NapD from Bacteroidota is the chaperone of periplasmic nitrate reductase. Its site in this study was a set of strands and neighbouring loops, where hydrophobic side chains lay beside polar and acidic ones, and the binder was a nanobody.

Target sequence: MPIKSYLAHPHSGKKEELIQSLSTIEQCEIMPAQNKDVLILITETEDNAEEAILKEKLEAIESLKLLAMVSGFNTPQNN

Starting nanobody: EVQLVESGGGLVQPGGSLTLSCAASGFQDGPIAMLWYRQAPGKKRELVAGIHINGKTHYMDSVKGRFTISRDNAKNSVYLQMNSLRAEDTAVYYCAAEGMTPDNPDGTERYWGQGTLVTVSS

Here is the predicted structure of the unmutated complex.
Amino acid sequence: MPIKSYLAHPHSGKKEELIQSLSTIEQCEIMPAQNKDVLILITETEDNAEEAILKEKLEAIESLKLLAMVSGFNTPQNN
Amino acid sequence: EVQLVESGGGLVQPGGSLTLSCAASGFQDGPIAMLWYRQAPGKKRELVAGIHINGKTHYMDSVKGRFTISRDNAKNSVYLQMNSLRAEDTAVYYCAAEGMTPDNPDGTERYWGQGTLVTVSS
Repeated sequence: MPIKSYLAHPHSGKKEELIQSLSTIEQCEIMPAQNKDVLILITETEDNAEEAILKEKLEAIESLKLLAMVSGFNTPQNN
Repeated sequence: EVQLVESGGGLVQPGGSLTLSCAASGFQDGPIAMLWYRQAPGKKRELVAGIHINGKTHYMDSVKGRFTISRDNAKNSVYLQMNSLRAEDTAVYYCAAEGMTPDNPDGTERYWGQGTLVTVSS
């Protein structure tokens, strides 16, 4: 079950609009950051296919400037 | 400057317990994810456990039920409670953290501690 953490950067002036858009998505949990210019976004999906669909849905959000992945636990480091 | 300071490693007998601690500094809102890795002599580094800022956790199969990861967000610290230790748990354990820093504000870099040795031996 993939779980990933992201920083969601809204376009200037679009933070509340981004919050509203993300709030409609069940697989997403939004957490406040003390840095007021970003949101912490945590996603949980059933499998990698559902995650890929969610990622495309997130990247289509107009108020979202940048979605930067911070952490994912779905692949062990092989080095 | 990012710093990850590990402690709690040592020598313990099989069936024993240890608690590892790691304190993180230099992150703009504290680490978004904190992780424990381990590397035994002659083996590849492997993820042991991880915890997201919302408390969701992940464990490798061989430690599930024996190890517990937790975090204290006020102290930006992560802990690994290791119970029922076995000889195969002998390794250098590394704390890792990910999050926003002044040098990497997009949070795309993983930062590592220096490691703490856990030896499980009779």

The structures were modelled, so every effect on binding is a prediction and not a measurement. Numbering is sequential along each chain and follows no antibody scheme.

At the start, the binder's Ile32 in CDR1 and Glu98 and Met100 in CDR3 covered a hydrophobic patch around NapD's Leu7 and Val70. CDR2 lay across the strands, reaching NapD's acidic Glu29 and Glu44, while the binder's Leu35, His52 and His58 gathered around NapD's Phe73. All edits were made in the binder.

The first variant carried Ala33Ile in CDR1, where alanine only grazed NapD's Ser71. It ranked better and became the running best. Isoleucine packed against the target's Ser71 and Phe73, probably filling space that a methyl group could not reach.

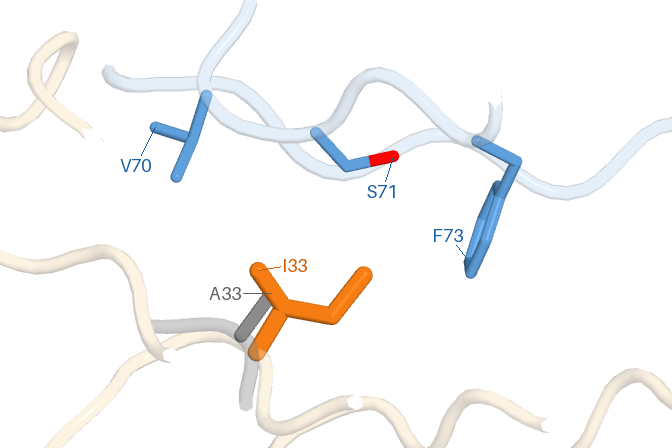
Ala33Ile near NapD's Val70, Ser71 and Phe73, with the old side chain gray, the new one orange and target residues blue. Only one of the repeated predictions is pictured each time, with dashes for its possible hydrogen bonds; the description keeps to bonds found in a majority of the models.

Asp29Gln + Ile32His changed two other CDR1 residues. Asp29 had rested on NapD's Ala33 and Gln34, hydrogen-bonding to the latter's backbone, and Ile32 had covered NapD's Leu7, Ile40 and Val70. The pair ranked far below the running best, and no reliable binding arrangement emerged. A polar histidine may suit that greasy patch poorly, although either edit could have been responsible.

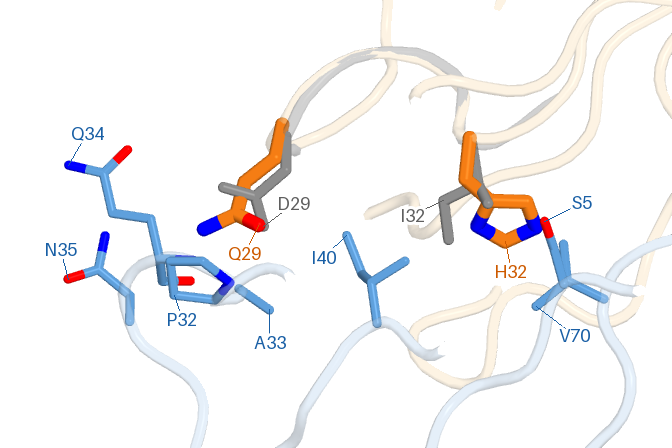
Asp29Gln + Ile32His, overlaid on the earlier pose, near NapD's Ala33, Gln34, Ile40 and Val70.

In CDR2, His58Val replaced a ring that leaned on NapD's Phe73. Predicted affinity was lower. Valine still touched the phenylalanine, so a short, branched side chain was perhaps a poorer partner for it than a flat ring.

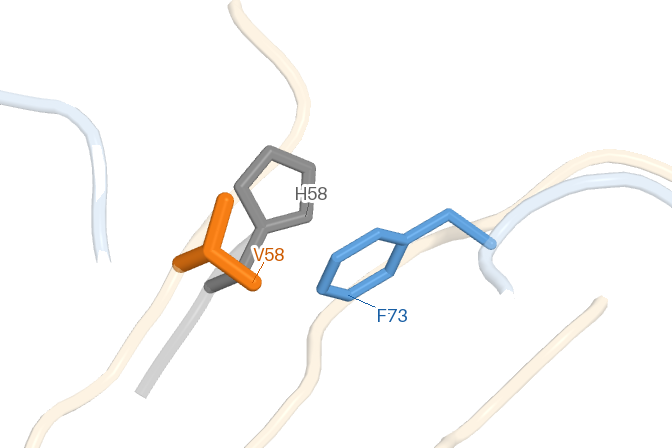
His58Val beside NapD's Phe73.

Asn54Lys altered a CDR2 residue that hydrogen-bonded to NapD's Glu29 and touched its Ile42. This variant ranked worse. Both Lys54 and the binder's Lys56 formed salt bridges to that glutamate, but the binder's Ile32, Ile33 and His52 lost contact with NapD's Leu7, Ser71 and Ile3, respectively. The new charge pairs apparently did not repay the disturbed packing.

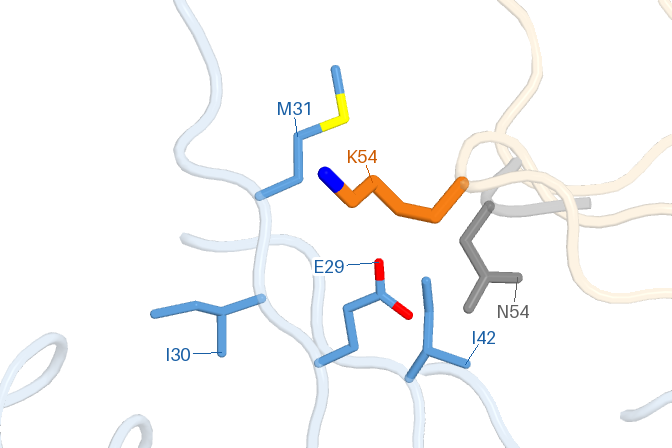
Asn54Lys near NapD's Glu29, Met31 and Ile42.

Asp29Ser + Asn54His replaced the side chains that hydrogen-bonded to NapD's Gln34 backbone and Glu29. Predicted affinity was much lower, and the binder could not be placed with any certainty. Hydrogen bonds depend on reach and angle, which either the shorter serine or the bulkier histidine might have upset.

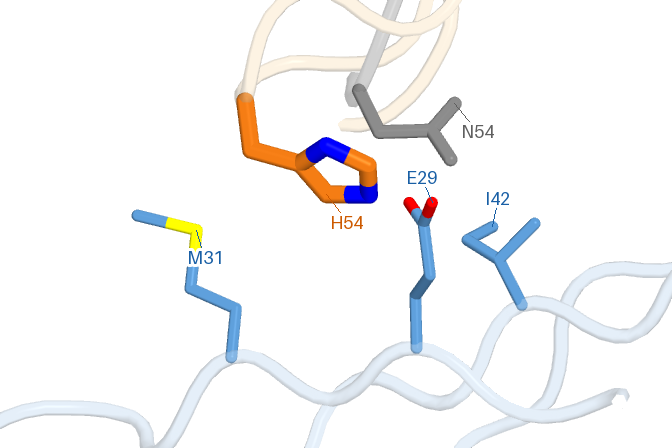
Asn54His near NapD's Glu29, Met31 and Ile42.

Thr108Phe put an aromatic ring in CDR3, where threonine had brushed NapD's Met69. The variant ranked far worse. No dependable complex was available to explain this, though the rigid ring may have been too large for the space.

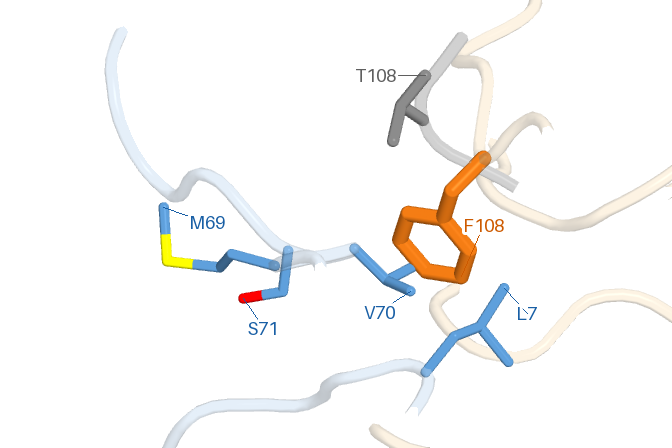
Thr108Phe, overlaid on the earlier pose, near NapD's Leu7, Met69 and Val70.

Asp29Ser + His52Asn combined the serine edit, opposite NapD's Ala33 and Gln34, with a change in CDR2. There His52 had packed against the target's Ile3 and Lys4 and hydrogen-bonded to its Ser5. The combination ranked much lower and gave no credible pose. Asparagine may not reproduce histidine's mix of packing and bonding, but the cost could equally have come from Asp29Ser, which was never tested alone.

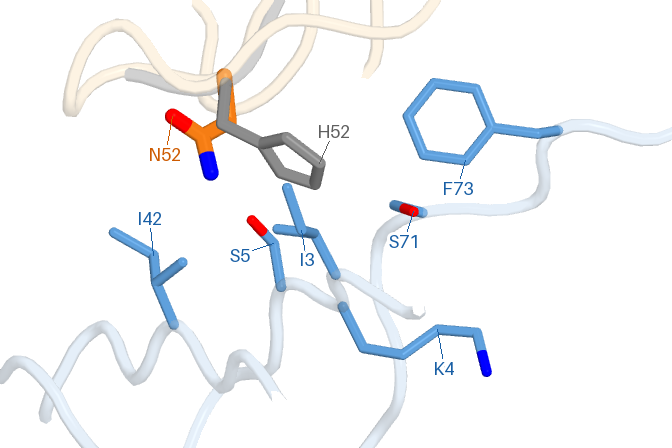
His52Asn, overlaid on the earlier pose, near NapD's Ile3, Lys4 and Ser5.

His58Trp enlarged the ring that lay against NapD's Phe73. Predicted affinity fell steeply, leaving the binding geometry uncertain. Taken with the valine result, this suggested that the position suited a compact, polar ring and that added hydrophobicity alone did not help.

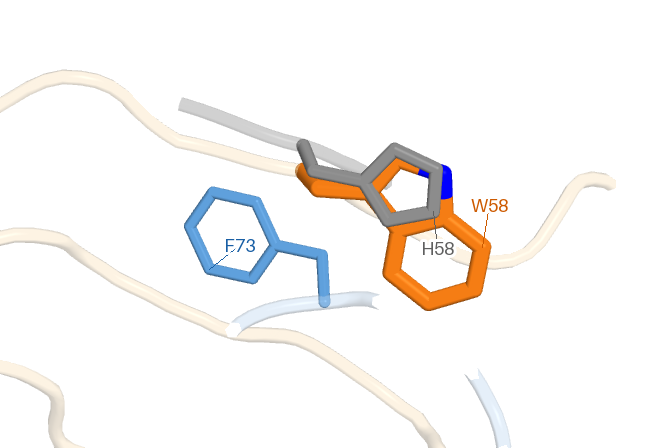
His58Trp beside NapD's Phe73.

Next came Ile33Leu + Asp106Thr. Ile33 had pressed on NapD's Ser71 and Phe73, while Asp106 in CDR3 skimmed the target's Leu7 and His9. The variant ranked lower than the running best. Leucine met NapD's Val70 and Gly72 instead, and threonine made only glancing contacts. Moving the side chain's branch point may have cost useful packing at position 33, although the two edits were not separated.

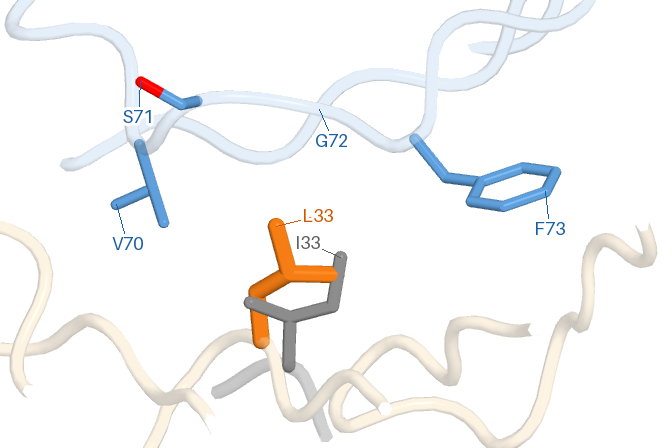
Ile33Leu beside NapD's loop from Val70 to Phe73.

Thr108Leu returned to the threonine at the edge of NapD's Met69. Predicted affinity was higher, and the edit joined Ala33Ile in the running best. Leucine reached the target's Leu7, Ala68 and Val70, plausibly fitting where the larger phenylalanine could not. Elsewhere, the binder's Gln28 gained packing and a backbone hydrogen bond with NapD's Gln34, and its Leu35 met NapD's Gly72, while its Ile33 left NapD's Ser71. The benefit may therefore have been partly indirect.

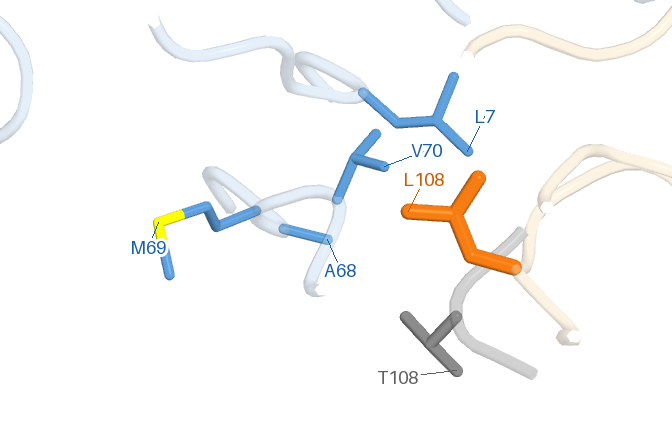
Thr108Leu near NapD's Leu7, Ala68, Met69 and Val70.

Arg110Leu exchanged a CDR3 arginine that hydrogen-bonded to the backbone of NapD's Ser71 and lay against its Gly72. Against the new running best it ranked far worse, with no trustworthy pose. Leucine has neither a charge nor a side-chain donor, which probably made it a poor neighbour for exposed loop backbone.

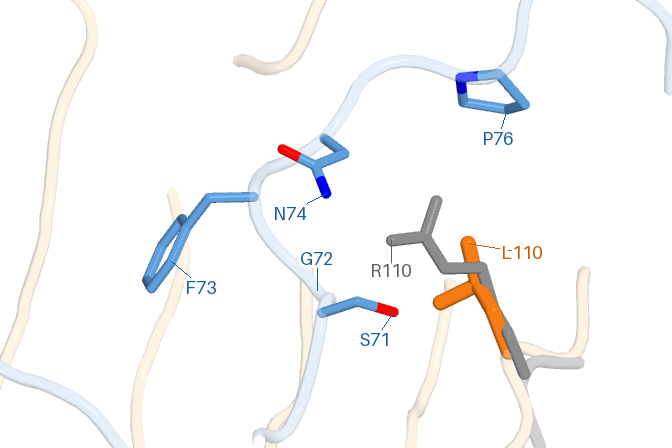
Arg110Leu, overlaid on the earlier pose, near NapD's Ser71, Gly72 and Phe73.

Gln28Thr shortened the CDR1 residue that had packing and a backbone hydrogen bond with NapD's Gln34. Predicted affinity was far lower. Threonine kept the packing but lost the bond, and the binder's Asp106 gained one to NapD's Asn35. Branching close to the main chain may have shifted CDR1, though these modest contact changes hardly explained so large a drop.

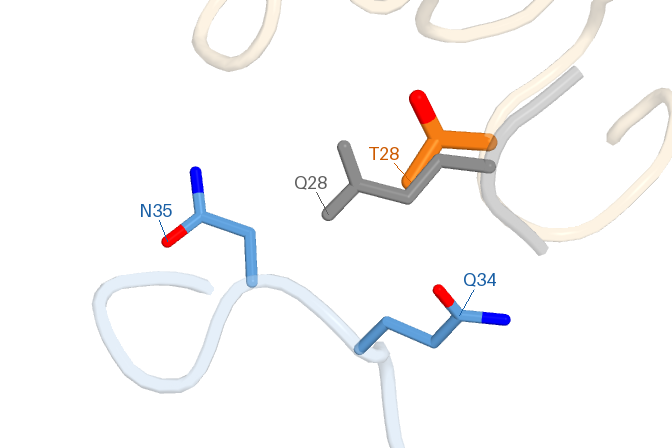
Gln28Thr near NapD's Gln34 and Asn35.

His52Leu + Met100Trp edited CDR2 and CDR3 together. His52 had bonded to NapD's Ser5 amid its Ile3, Lys4 and Phe73, and Met100 had rested on the target's Leu7 and Ile40. This variant ranked much worse, and the binder adopted a different pose. Tryptophan spread over a broad surface that included NapD's Met31, Val38 and Ile40, while leucine landed against the target's acidic Glu29 and Glu44. Extensive contact at one residue seemingly could not make up for the rearranged interface.

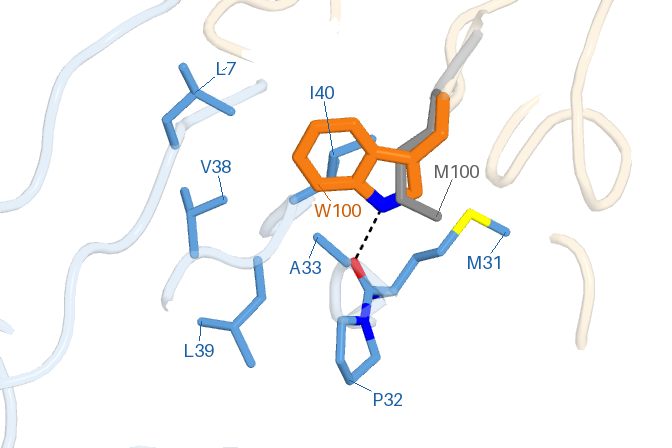
Met100Trp near NapD's Leu7, Met31, Val38 and Ile40, with the old binder overlaid on the new pose.

Ile33Tyr placed a phenol ring where isoleucine now sat against NapD's Val70 and Phe73. It ranked far lower and yielded no convincing complex. The space that accepted isoleucine was probably too tight for tyrosine or unsuited to its hydroxyl.

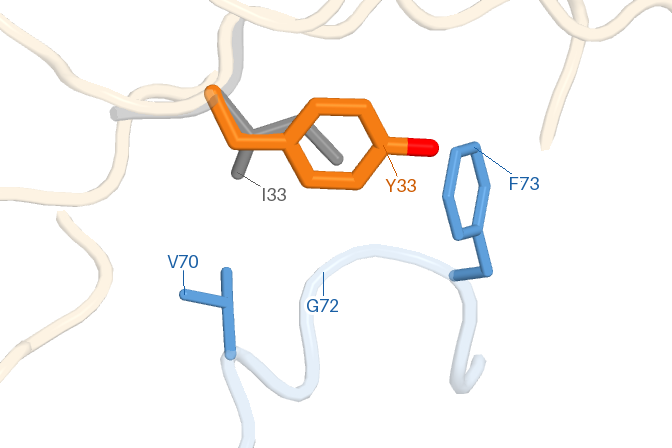
Ile33Tyr, overlaid on the earlier pose, near NapD's Val70, Gly72 and Phe73.

Gly30Ser + Arg110Lys changed a CDR1 glycine with no lasting target contact, along with the arginine bonded to NapD's Ser71 backbone. The pair ranked higher, and both edits entered the running best. Serine likewise made no steady contact, and lysine only grazed the target's Ser71 and Gly72, but the binder's Ile53 and His58 gained packing on NapD's Ile40 and Ile3, respectively. Serine may have stiffened its loop while lysine preserved the charge, but neither edit could be credited alone.

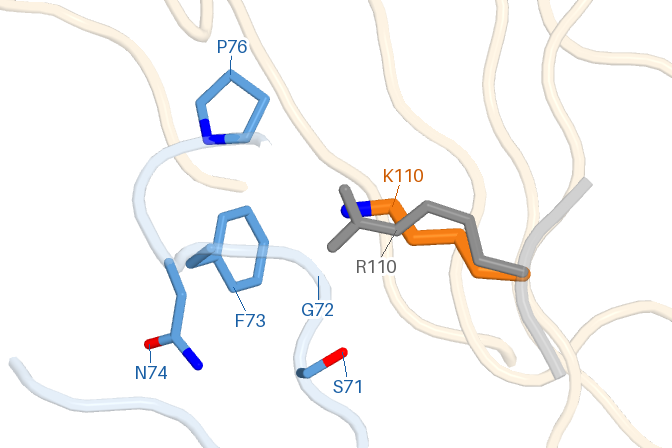
Arg110Lys near NapD's Ser71, Gly72 and Phe73.

Lys110Leu then replaced that lysine, with its faint contacts to NapD's Ser71 and Gly72. Predicted affinity dropped sharply, and the binder's placement was unresolved. Leucine had now fared badly against both basic residues, suggesting that charge or polarity mattered more here than arginine's particular hydrogen bond.

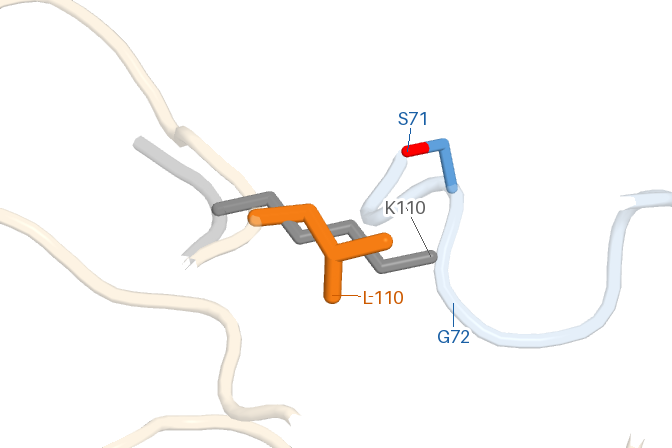
Lys110Leu, overlaid on the earlier pose, near NapD's Ser71 and Gly72.

Leu108Thr restored threonine where leucine covered NapD's Leu7, Ala68 and Val70. The ranking was essentially unchanged, and the running best kept leucine. Threonine held only the target's Leu7, but the binder's Ile33 reached NapD's Ser5, and its Tyr37 and Asp106 hydrogen-bonded to NapD's Asn74 backbone and Asn35, respectively. These gains may have offset the lost packing, so leucine's advantage appeared to depend on the surrounding sequence.

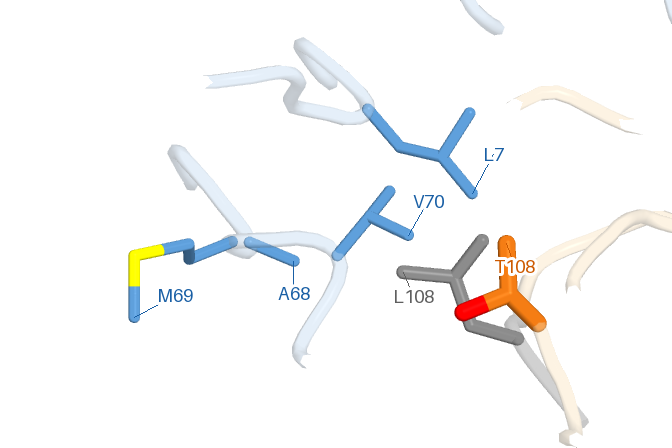
Leu108Thr near NapD's Leu7, Ala68, Met69 and Val70.

Asn54Asp + Lys56Arg altered CDR2, where Asn54 bonded to NapD's Glu29, and Lys56 touched NapD's Ile3 and formed a salt bridge with its Glu44. The variant ranked far worse and had no well-defined pose. Repulsion between the new aspartate and the target's Glu29 was a likely cause, although arginine's bulkier tip could also have contributed.

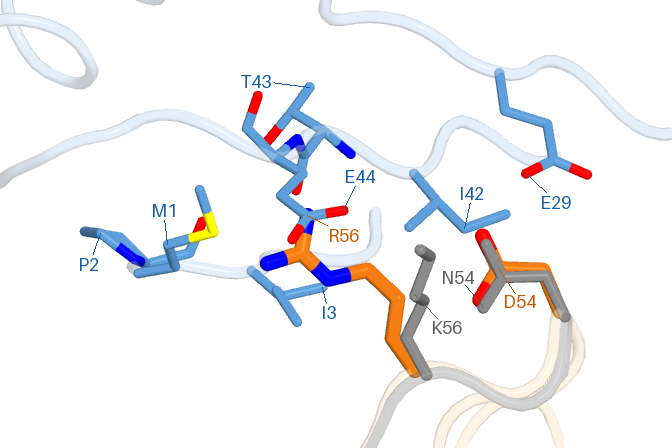
Asn54Asp + Lys56Arg, overlaid on the earlier pose, near NapD's Ile3, Glu29, Ile42 and Glu44.

The best design overall carried Gly30Ser + Ala33Ile + Thr108Leu + Arg110Lys. It ranked far better than the start, although its modelled interface was only moderately certain.

Final nanobody: EVQLVESGGGLVQPGGSLTLSCAASGFQDSPIIMLWYRQAPGKKRELVAGIHINGKTHYMDSVKGRFTISRDNAKNSVYLQMNSLRAEDTAVYYCAAEGMTPDNPDGLEKYWGQGTLVTVSS

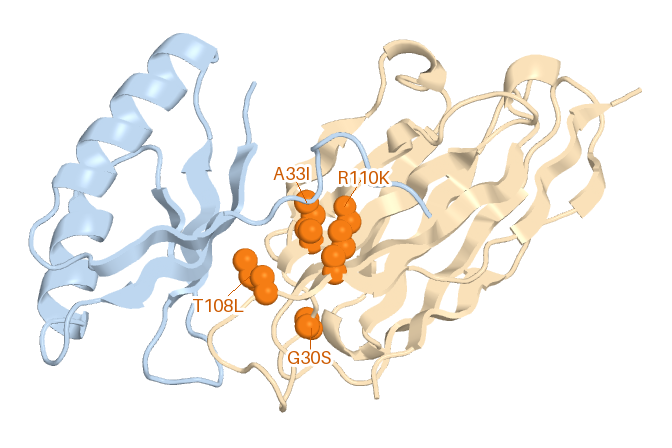
The final complex, with NapD pale blue, the binder pale orange and side chains that differ from the start as orange spheres.

Against NapD, the predictions favored medium-sized hydrophobic side chains over the target's Leu7, Ile40, Val70 and Phe73. The binder supplied these through Ile32, Ile33, Leu35, Met100 and Leu108, although threonine served about as well at 108 in the final sequence. Histidines at binder positions 52 and 58 suited the surface around NapD's Ile3, Ser5 and Phe73.

Around that core, the predictions favored keeping polar partners: the binder's Gln28 and Asp29 at NapD's Gln34, a neutral Asn54 and a positive Lys56 at NapD's Glu29 and Glu44, and a basic residue at binder position 110 beside NapD's Ser71 and Gly72. They disfavored large aromatic rings at binder positions 33, 58 and 108, threonine at 28, lysine at 54, valine at 58 and leucine at 110. The case for preserving positions 29, 32, 52, 56 and 100 was less direct, because it rested on their contacts and on paired edits.